The surface this binder covers is made mostly of loops, where arginines lie among aromatic rings and prolines. It belongs to a DUF4326 domain-containing protein from Actinomycetes.

Target sequence: MPHRVRVEGDRYHGHVPEGAIYVGRAAPGLKRSPYANPHAVDKACRACGGKVHDRAEMMELYRLHLRDHPDLVAAARRELAGHDLACWCRPDQPCHADVLLDVAAGKGP

Starting minibinder, 63 residues: SEDRARIARTWLRENVDEEEYRAAIRAAGDDPRRLIRLTNRYLREMPGDEFEDQLARDDEDEG

The binder's first and third helices meet target Tyr12 and Pro28, while its acidic tail runs past target Arg25, Trp88 and Arg11. All structures here are computed, so read every effect on binding as a prediction rather than a measurement. Each step mutates the current lead, the best binder so far.

Problem: Asp3 hydrogen-bonds to target His13, and Asn40 to target Arg11 and Tyr12. Might Asp3 to Gln with Asn40 to Trp be expected to bind more poorly?

Solution: Yes, far poorer binding is expected, and no reliable pose emerges. Tryptophan may be too bulky here, though either mutation could be responsible.

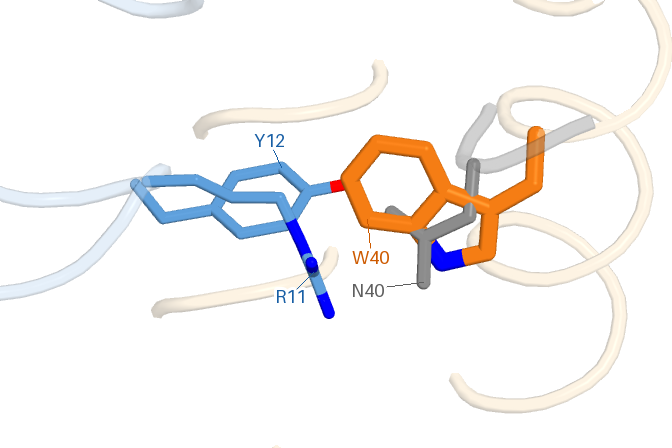
Asn40 to Trp beside target Arg11 and Tyr12, with the old side chain gray, the new one orange and target residues blue. The close-ups each come from a single predicted structure, whose polar contacts are dashed; some don't hold up in repeat predictions, and the text doesn't count them.

Problem: Ala8 rests against target Tyr12, and Asp49 hydrogen-bonds to target Asn37 and His96. With Ala8 to Met and Asp49 to Lys, would the binder lose grip?

Solution: Yes, its predicted grip loosens, and its placement is uncertain. Reversing a charge near a basic surface is a plausible cause.

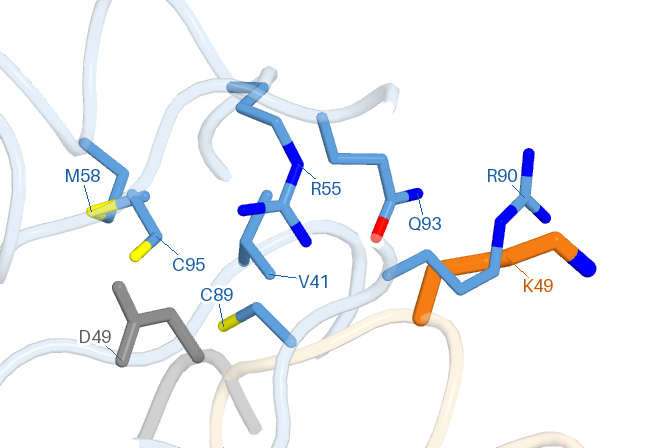
Asp49 to Lys, with target Arg55, Met58 and Arg90.

Problem: Leu43 touches target Pro28 and bonds through its backbone to Arg25, while binder Glu52 pairs with target Lys43. Suppose Leu43 to Val and Glu52 to Asp are present. Is this a poorer binder?

Solution: Yes, it is predicted to be poorer. With no dependable pose, lost reach from the shorter side chains is only a guess.

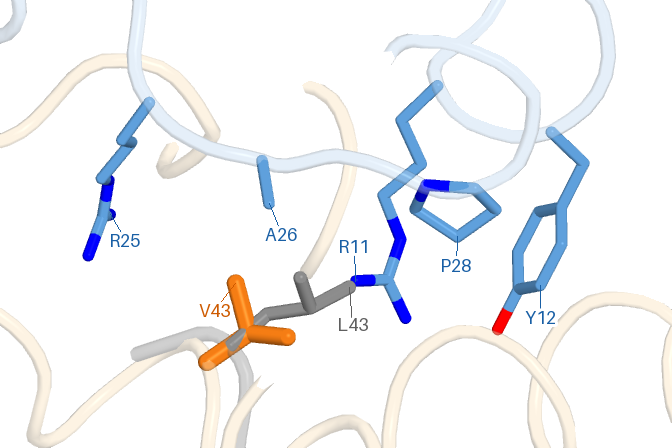
Leu43 to Val, with target Arg25 and Pro28.

Problem: Asn40 bonds to target Arg11 and Tyr12, and the binder's Met46 backbone to target Lys43. What word describes the binding consequence of Asn40 to His with Met46 to Glu?

Solution: Decline, predicted to be large. The binder finds no clear position. Both rings tried at position 40 accompany steep losses, hinting at limited room.

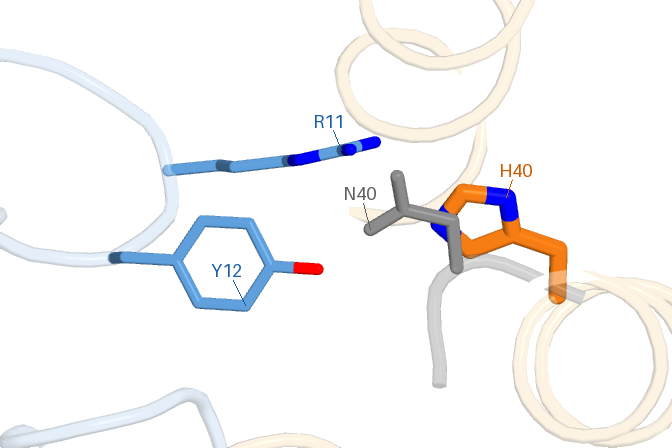
Asn40 to His, with target Arg11 and Tyr12.

Problem: Trp11 lies against target Ala27 and Pro28, and binder Thr39 against target Tyr12. Does Trp11 to Phe with Thr39 to Arg undermine what the current lead does well?

Solution: Yes, severely, in the prediction. No trustworthy pose results, but a long, charged arginine might crowd target Tyr12.

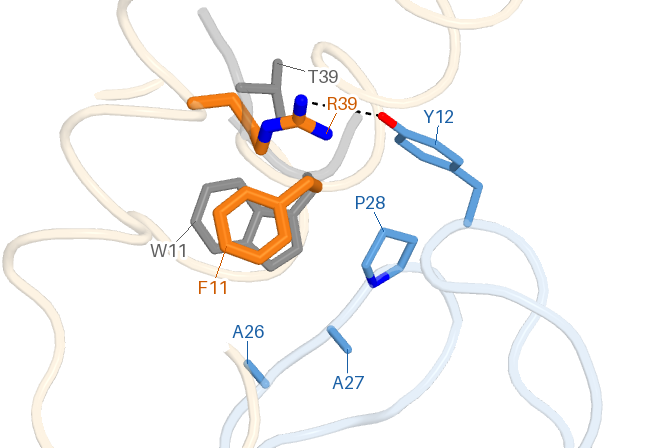
Trp11 to Phe and Thr39 to Arg, with target Tyr12, Ala27 and Pro28.

Problem: Pro47 touches target Pro38, and Leu55 touches target Arg11. Might Pro47 to Asp with Leu55 to Glu weaken binding?

Solution: Yes, weaker binding is expected, with the new contacts unresolved. Extra acids apparently do not make up for these nonpolar side chains.

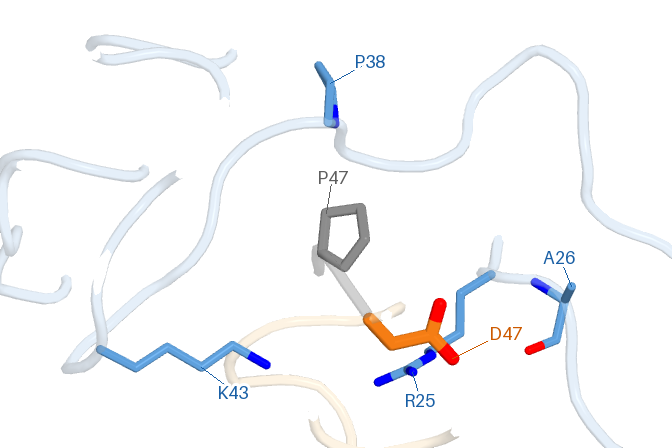
Pro47 to Asp, with target Arg25, Pro38 and Lys43.

Problem: Leu43 sits against target Pro28, and Asp58 forms a salt bridge with target Arg11. Would Leu43 to Gln with Asp58 to Gln loosen the binder's grip?

Solution: Yes, the modelled grip loosens greatly, leaving no convincing pose. Lost nonpolar packing, lost charge or both could explain it.

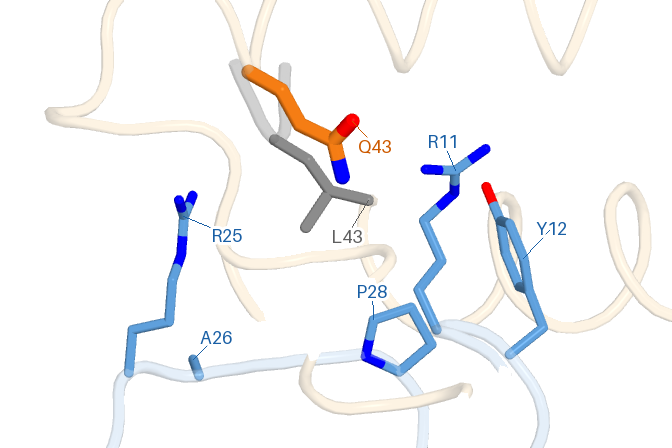
Leu43 to Gln, with target Arg25 and Pro28.

Problem: The current lead is still the starting design, whose Ala56 makes no lasting target contact. Suppose Ala56 to Asp is present. Does the binder become poorer?

Solution: No, it is predicted to be better and becomes the current lead. Asp56 forms a salt bridge with target Arg11, probably anchoring the tail. The pose shifts too: binder Asp49 leaves target Asn37 and Met58 and bonds to the backbone of Arg25 and Trp88.

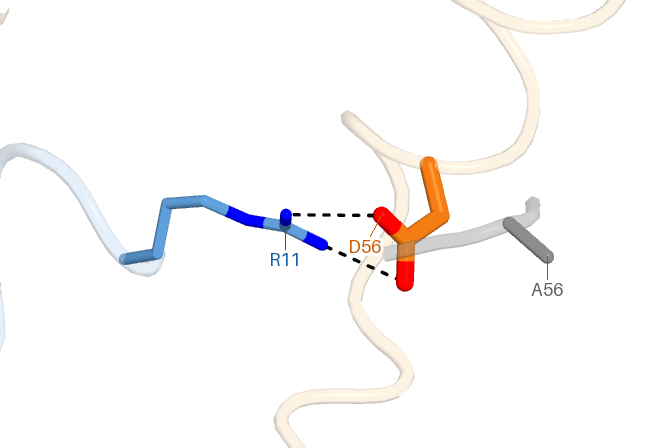
Ala56 to Asp, with target Arg11.

Problem: Asn15, in the first helix, grazes target Ala26, while Asp49 holds the target backbone at Arg25 and Trp88. What follows from Asn15 to Glu with Asp49 to Asn?

Solution: Decline, and a steep one, is predicted, without a settled pose. Asparagine keeps aspartate's shape, so charge may matter at position 49, although Glu15 could also hurt.

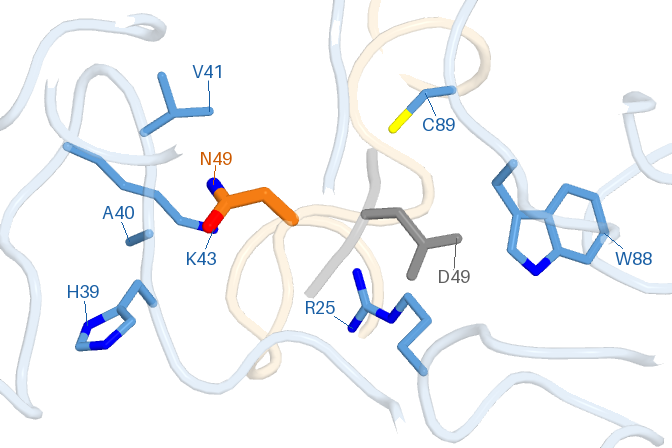
Asp49 to Asn, with target Arg25 and Trp88.

Problem: Asp49 nestles among target Gly24, Arg25, Trp88 and His96, while its neighbour Glu50 only brushes target Val41, Arg55, Trp88 and Cys89. Does Asp49 to Trp with Glu50 to Met undermine the current lead?

Solution: Yes, predicted binding falls sharply, and the binder cannot be placed reliably. This site seems to prefer acids to hydrophobic bulk.

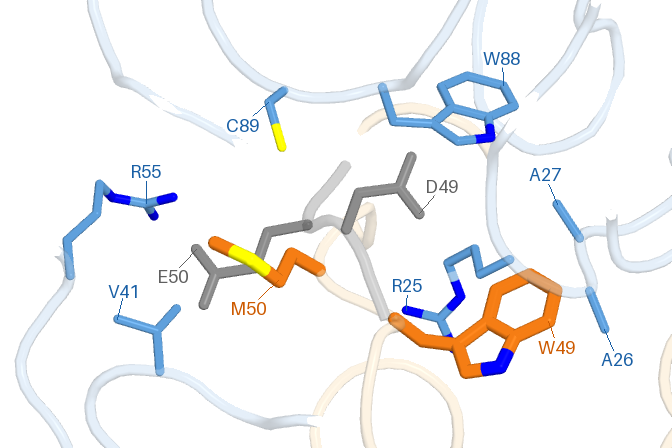
Asp49 to Trp and Glu50 to Met, with target Arg25, Arg55 and Trp88.

Problem: Pro47 now only skims target Arg25 and Asn37 through His39. Might Pro47 to Tyr be expected to bind more poorly?

Solution: Yes, much poorer binding is expected. Tyr47 leans on target Arg25, but the pose shifts, and binder Leu43, Met46 and Asp49 lose hydrogen bonds despite new contacts elsewhere. Proline's rigidity probably helps steer the tail.

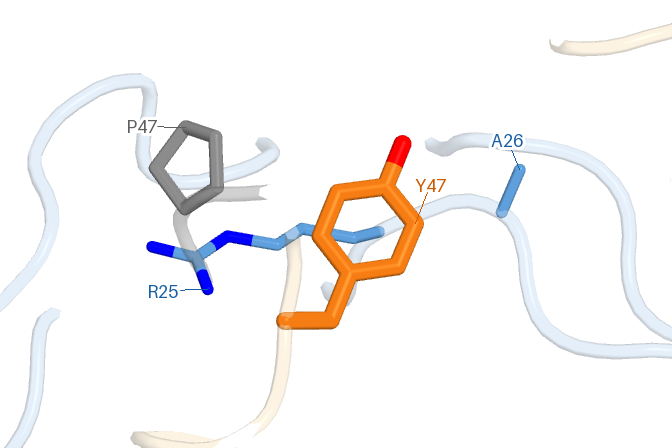
Pro47 to Tyr, with target Arg25 and Ala26.

Problem: Ile7 touches target Tyr12 and Pro28, and Trp11 covers target Ala27 and Pro28. With Ile7 to Lys and Trp11 to Phe, would the binder lose grip?

Solution: No, its predicted grip tightens, and both mutations join the current lead. Lys7 lies along target Tyr12 and bonds to its backbone, while Phe11 spans target Ala26, Ala27 and Pro28. Together these seem to outweigh binder Ala8 and Thr39 leaving Tyr12. Phe11 is tolerated here, which casts suspicion on Arg39 in the earlier pairing.

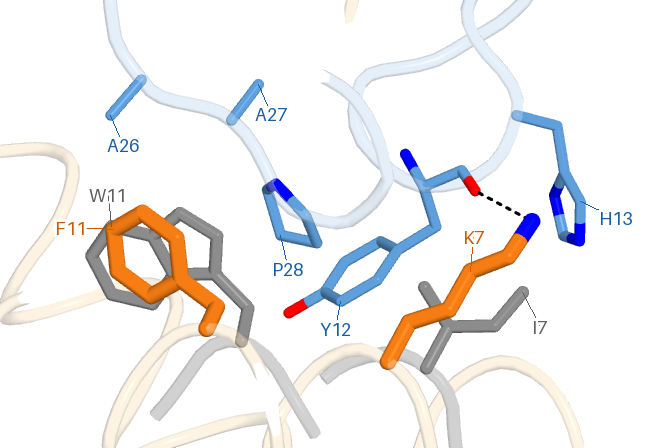
Ile7 to Lys and Trp11 to Phe, with target Tyr12, Ala26, Ala27 and Pro28.

Problem: Thr39 now hardly reaches target Tyr12 and Pro28, and Gln54 has no regular partner. Suppose Thr39 to Ser and Gln54 to His are present. Is the binder poorer?

Solution: Yes, it is predicted to be poorer. Ser39 gains a hydrogen bond to target Tyr12, binder Glu52 pairs with target Arg90, and His54 stays free, so the contacts do not explain the loss.

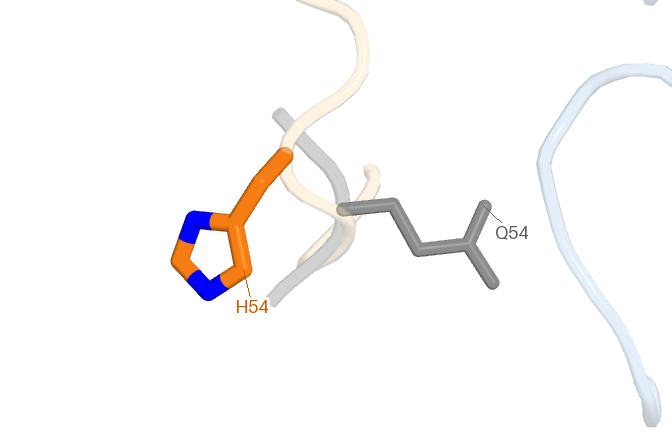
Gln54 to His, with no target residue near enough to draw.

Problem: Glu52 rests against target Arg90, and binder Arg57 has no stable target contact. What word sums up Glu52 to Asp with Arg57 to Glu?

Solution: Improvement is predicted, and this variant becomes the current lead. Asp52 forms salt bridges with target Arg6 and Arg90, while Glu57 remains unengaged. The shorter acid may fit better, but a more negative tail could also help. Asp52 earlier accompanies a loss alongside Val43, so context seems to matter.

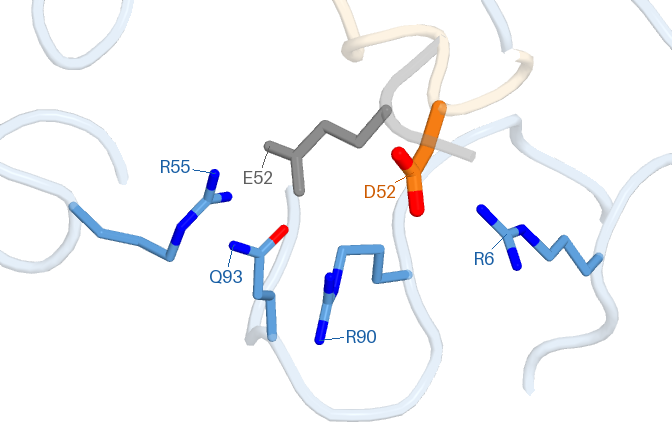
Glu52 to Asp, with target Arg6 and Arg90.

Problem: Asp52 now bridges target Arg6 and Arg90. Does Asp52 to Gln undermine what the current lead does well?

Solution: Yes, computed binding suffers badly. Gln52 loses those bridges and merely grazes target Lys43, and binder Asp49 sheds some of its contacts while gaining another. This lone mutation suggests that a short acid here secures the tail.

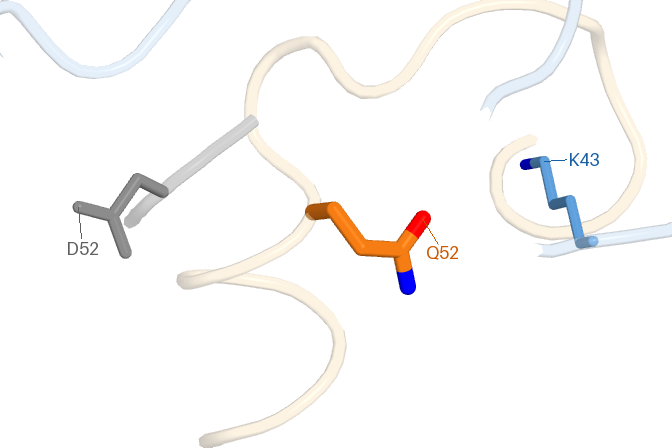
Asp52 to Gln, with target Lys43.

Problem: Leu43 still touches target Pro28 and bonds through its backbone to Arg25. Might Leu43 to Phe bind more poorly?

Solution: Yes, poorer binding is expected. Phe43 keeps those contacts and adds packing against target Arg11, Arg25 and Ala27, but binder Phe51 loses Arg25 and Ala27. The rings probably compete for one patch.

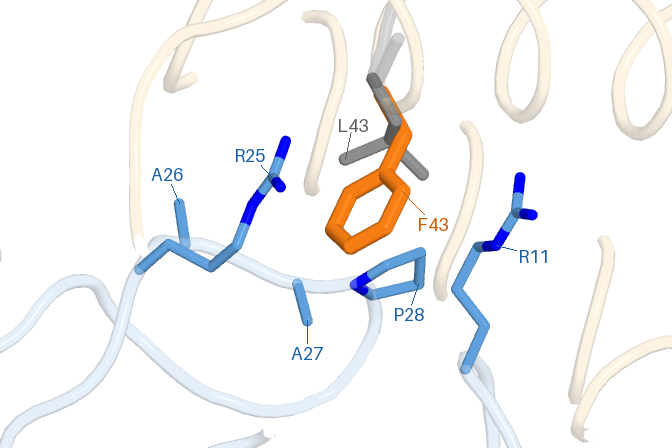
Leu43 to Phe, with target Arg11, Arg25, Ala27 and Pro28.

Problem: Arg4 pairs with target Asp10 and lies against Tyr12 and His13, while binder Lys7 bonds to the target's Tyr12 backbone. Would Arg4 to Lys with Lys7 to Ile cost the binder grip?

Solution: Yes, its predicted grip loosens greatly. Lys4 touches only target Tyr12, and Ile7 meets target Tyr12, His13 and Pro28. Packing apparently cannot replace the lost salt bridge and hydrogen bond.

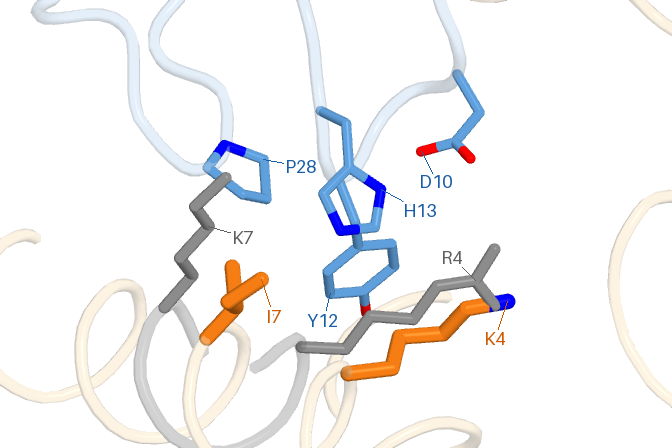
Arg4 to Lys and Lys7 to Ile, with target Asp10, Tyr12, His13 and Pro28.

Problem: Lys7 lies along and bonds to target Tyr12, and Phe51 sits among target Arg11, Arg25, Ala27 and Trp88. Suppose Lys7 to His and Phe51 to Asp are present. Is the binder poorer?

Solution: Yes, it is predicted to be far poorer. His7 keeps the hydrogen bond but not the packing. Asp51 turns to target Arg6 and Arg90, and binder Asp49 loses its bonds to target Arg25. A new salt bridge to Arg6 probably cannot repay the lost aromatic packing, though His7 may share the blame.

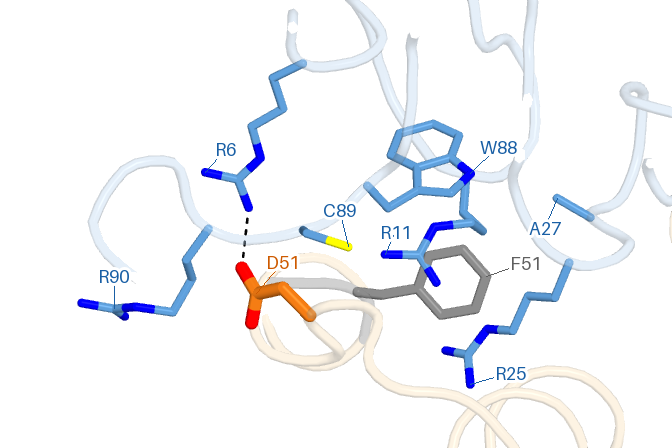
Phe51 to Asp, with target Arg6, Arg25, Trp88 and Arg90.

The best design carries Ile7 to Lys, Trp11 to Phe, Glu52 to Asp, Ala56 to Asp and Arg57 to Glu. It is predicted to bind far better than the start, with a confidently modelled interface.

Final sequence: SEDRARKARTFLRENVDEEEYRAAIRAAGDDPRRLIRLTNRYLREMPGDEFDDQLDEDDEDEG

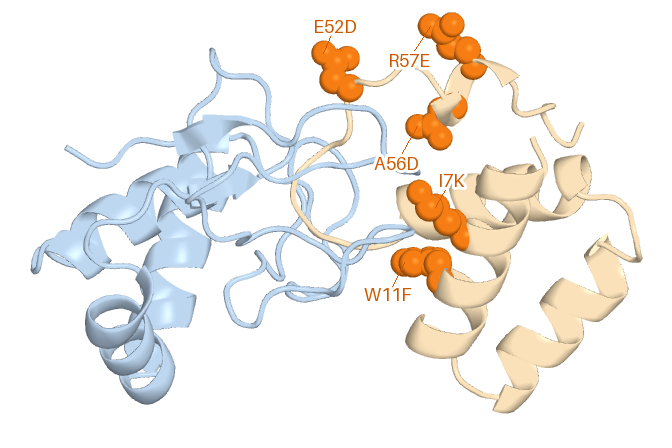
The final complex, with the target pale blue, the binder pale orange and mutated side chains as orange spheres.

On the binder's helices, the predictions favor long basic side chains, Arg4 and Lys7, toward target Asp10 and Tyr12, with compact, polar Asn40 nearby. An aromatic ring at position 11 and a medium-sized leucine at 43 suit target Pro28.

In the tail, they favor rigid Pro47, aromatic Phe51 against target Arg25 and Trp88, and well-placed short acids: Asp49 at the target backbone, Asp52 between target Arg6 and Arg90, and Asp56 beside target Arg11. They argue against enlarging positions 43 or 47 or neutralizing 52. Less certainly, since the mutations come in pairs, they also disfavor bulk at 39 or 40, removing the charge at 49 and trading nonpolar contacts for extra acids.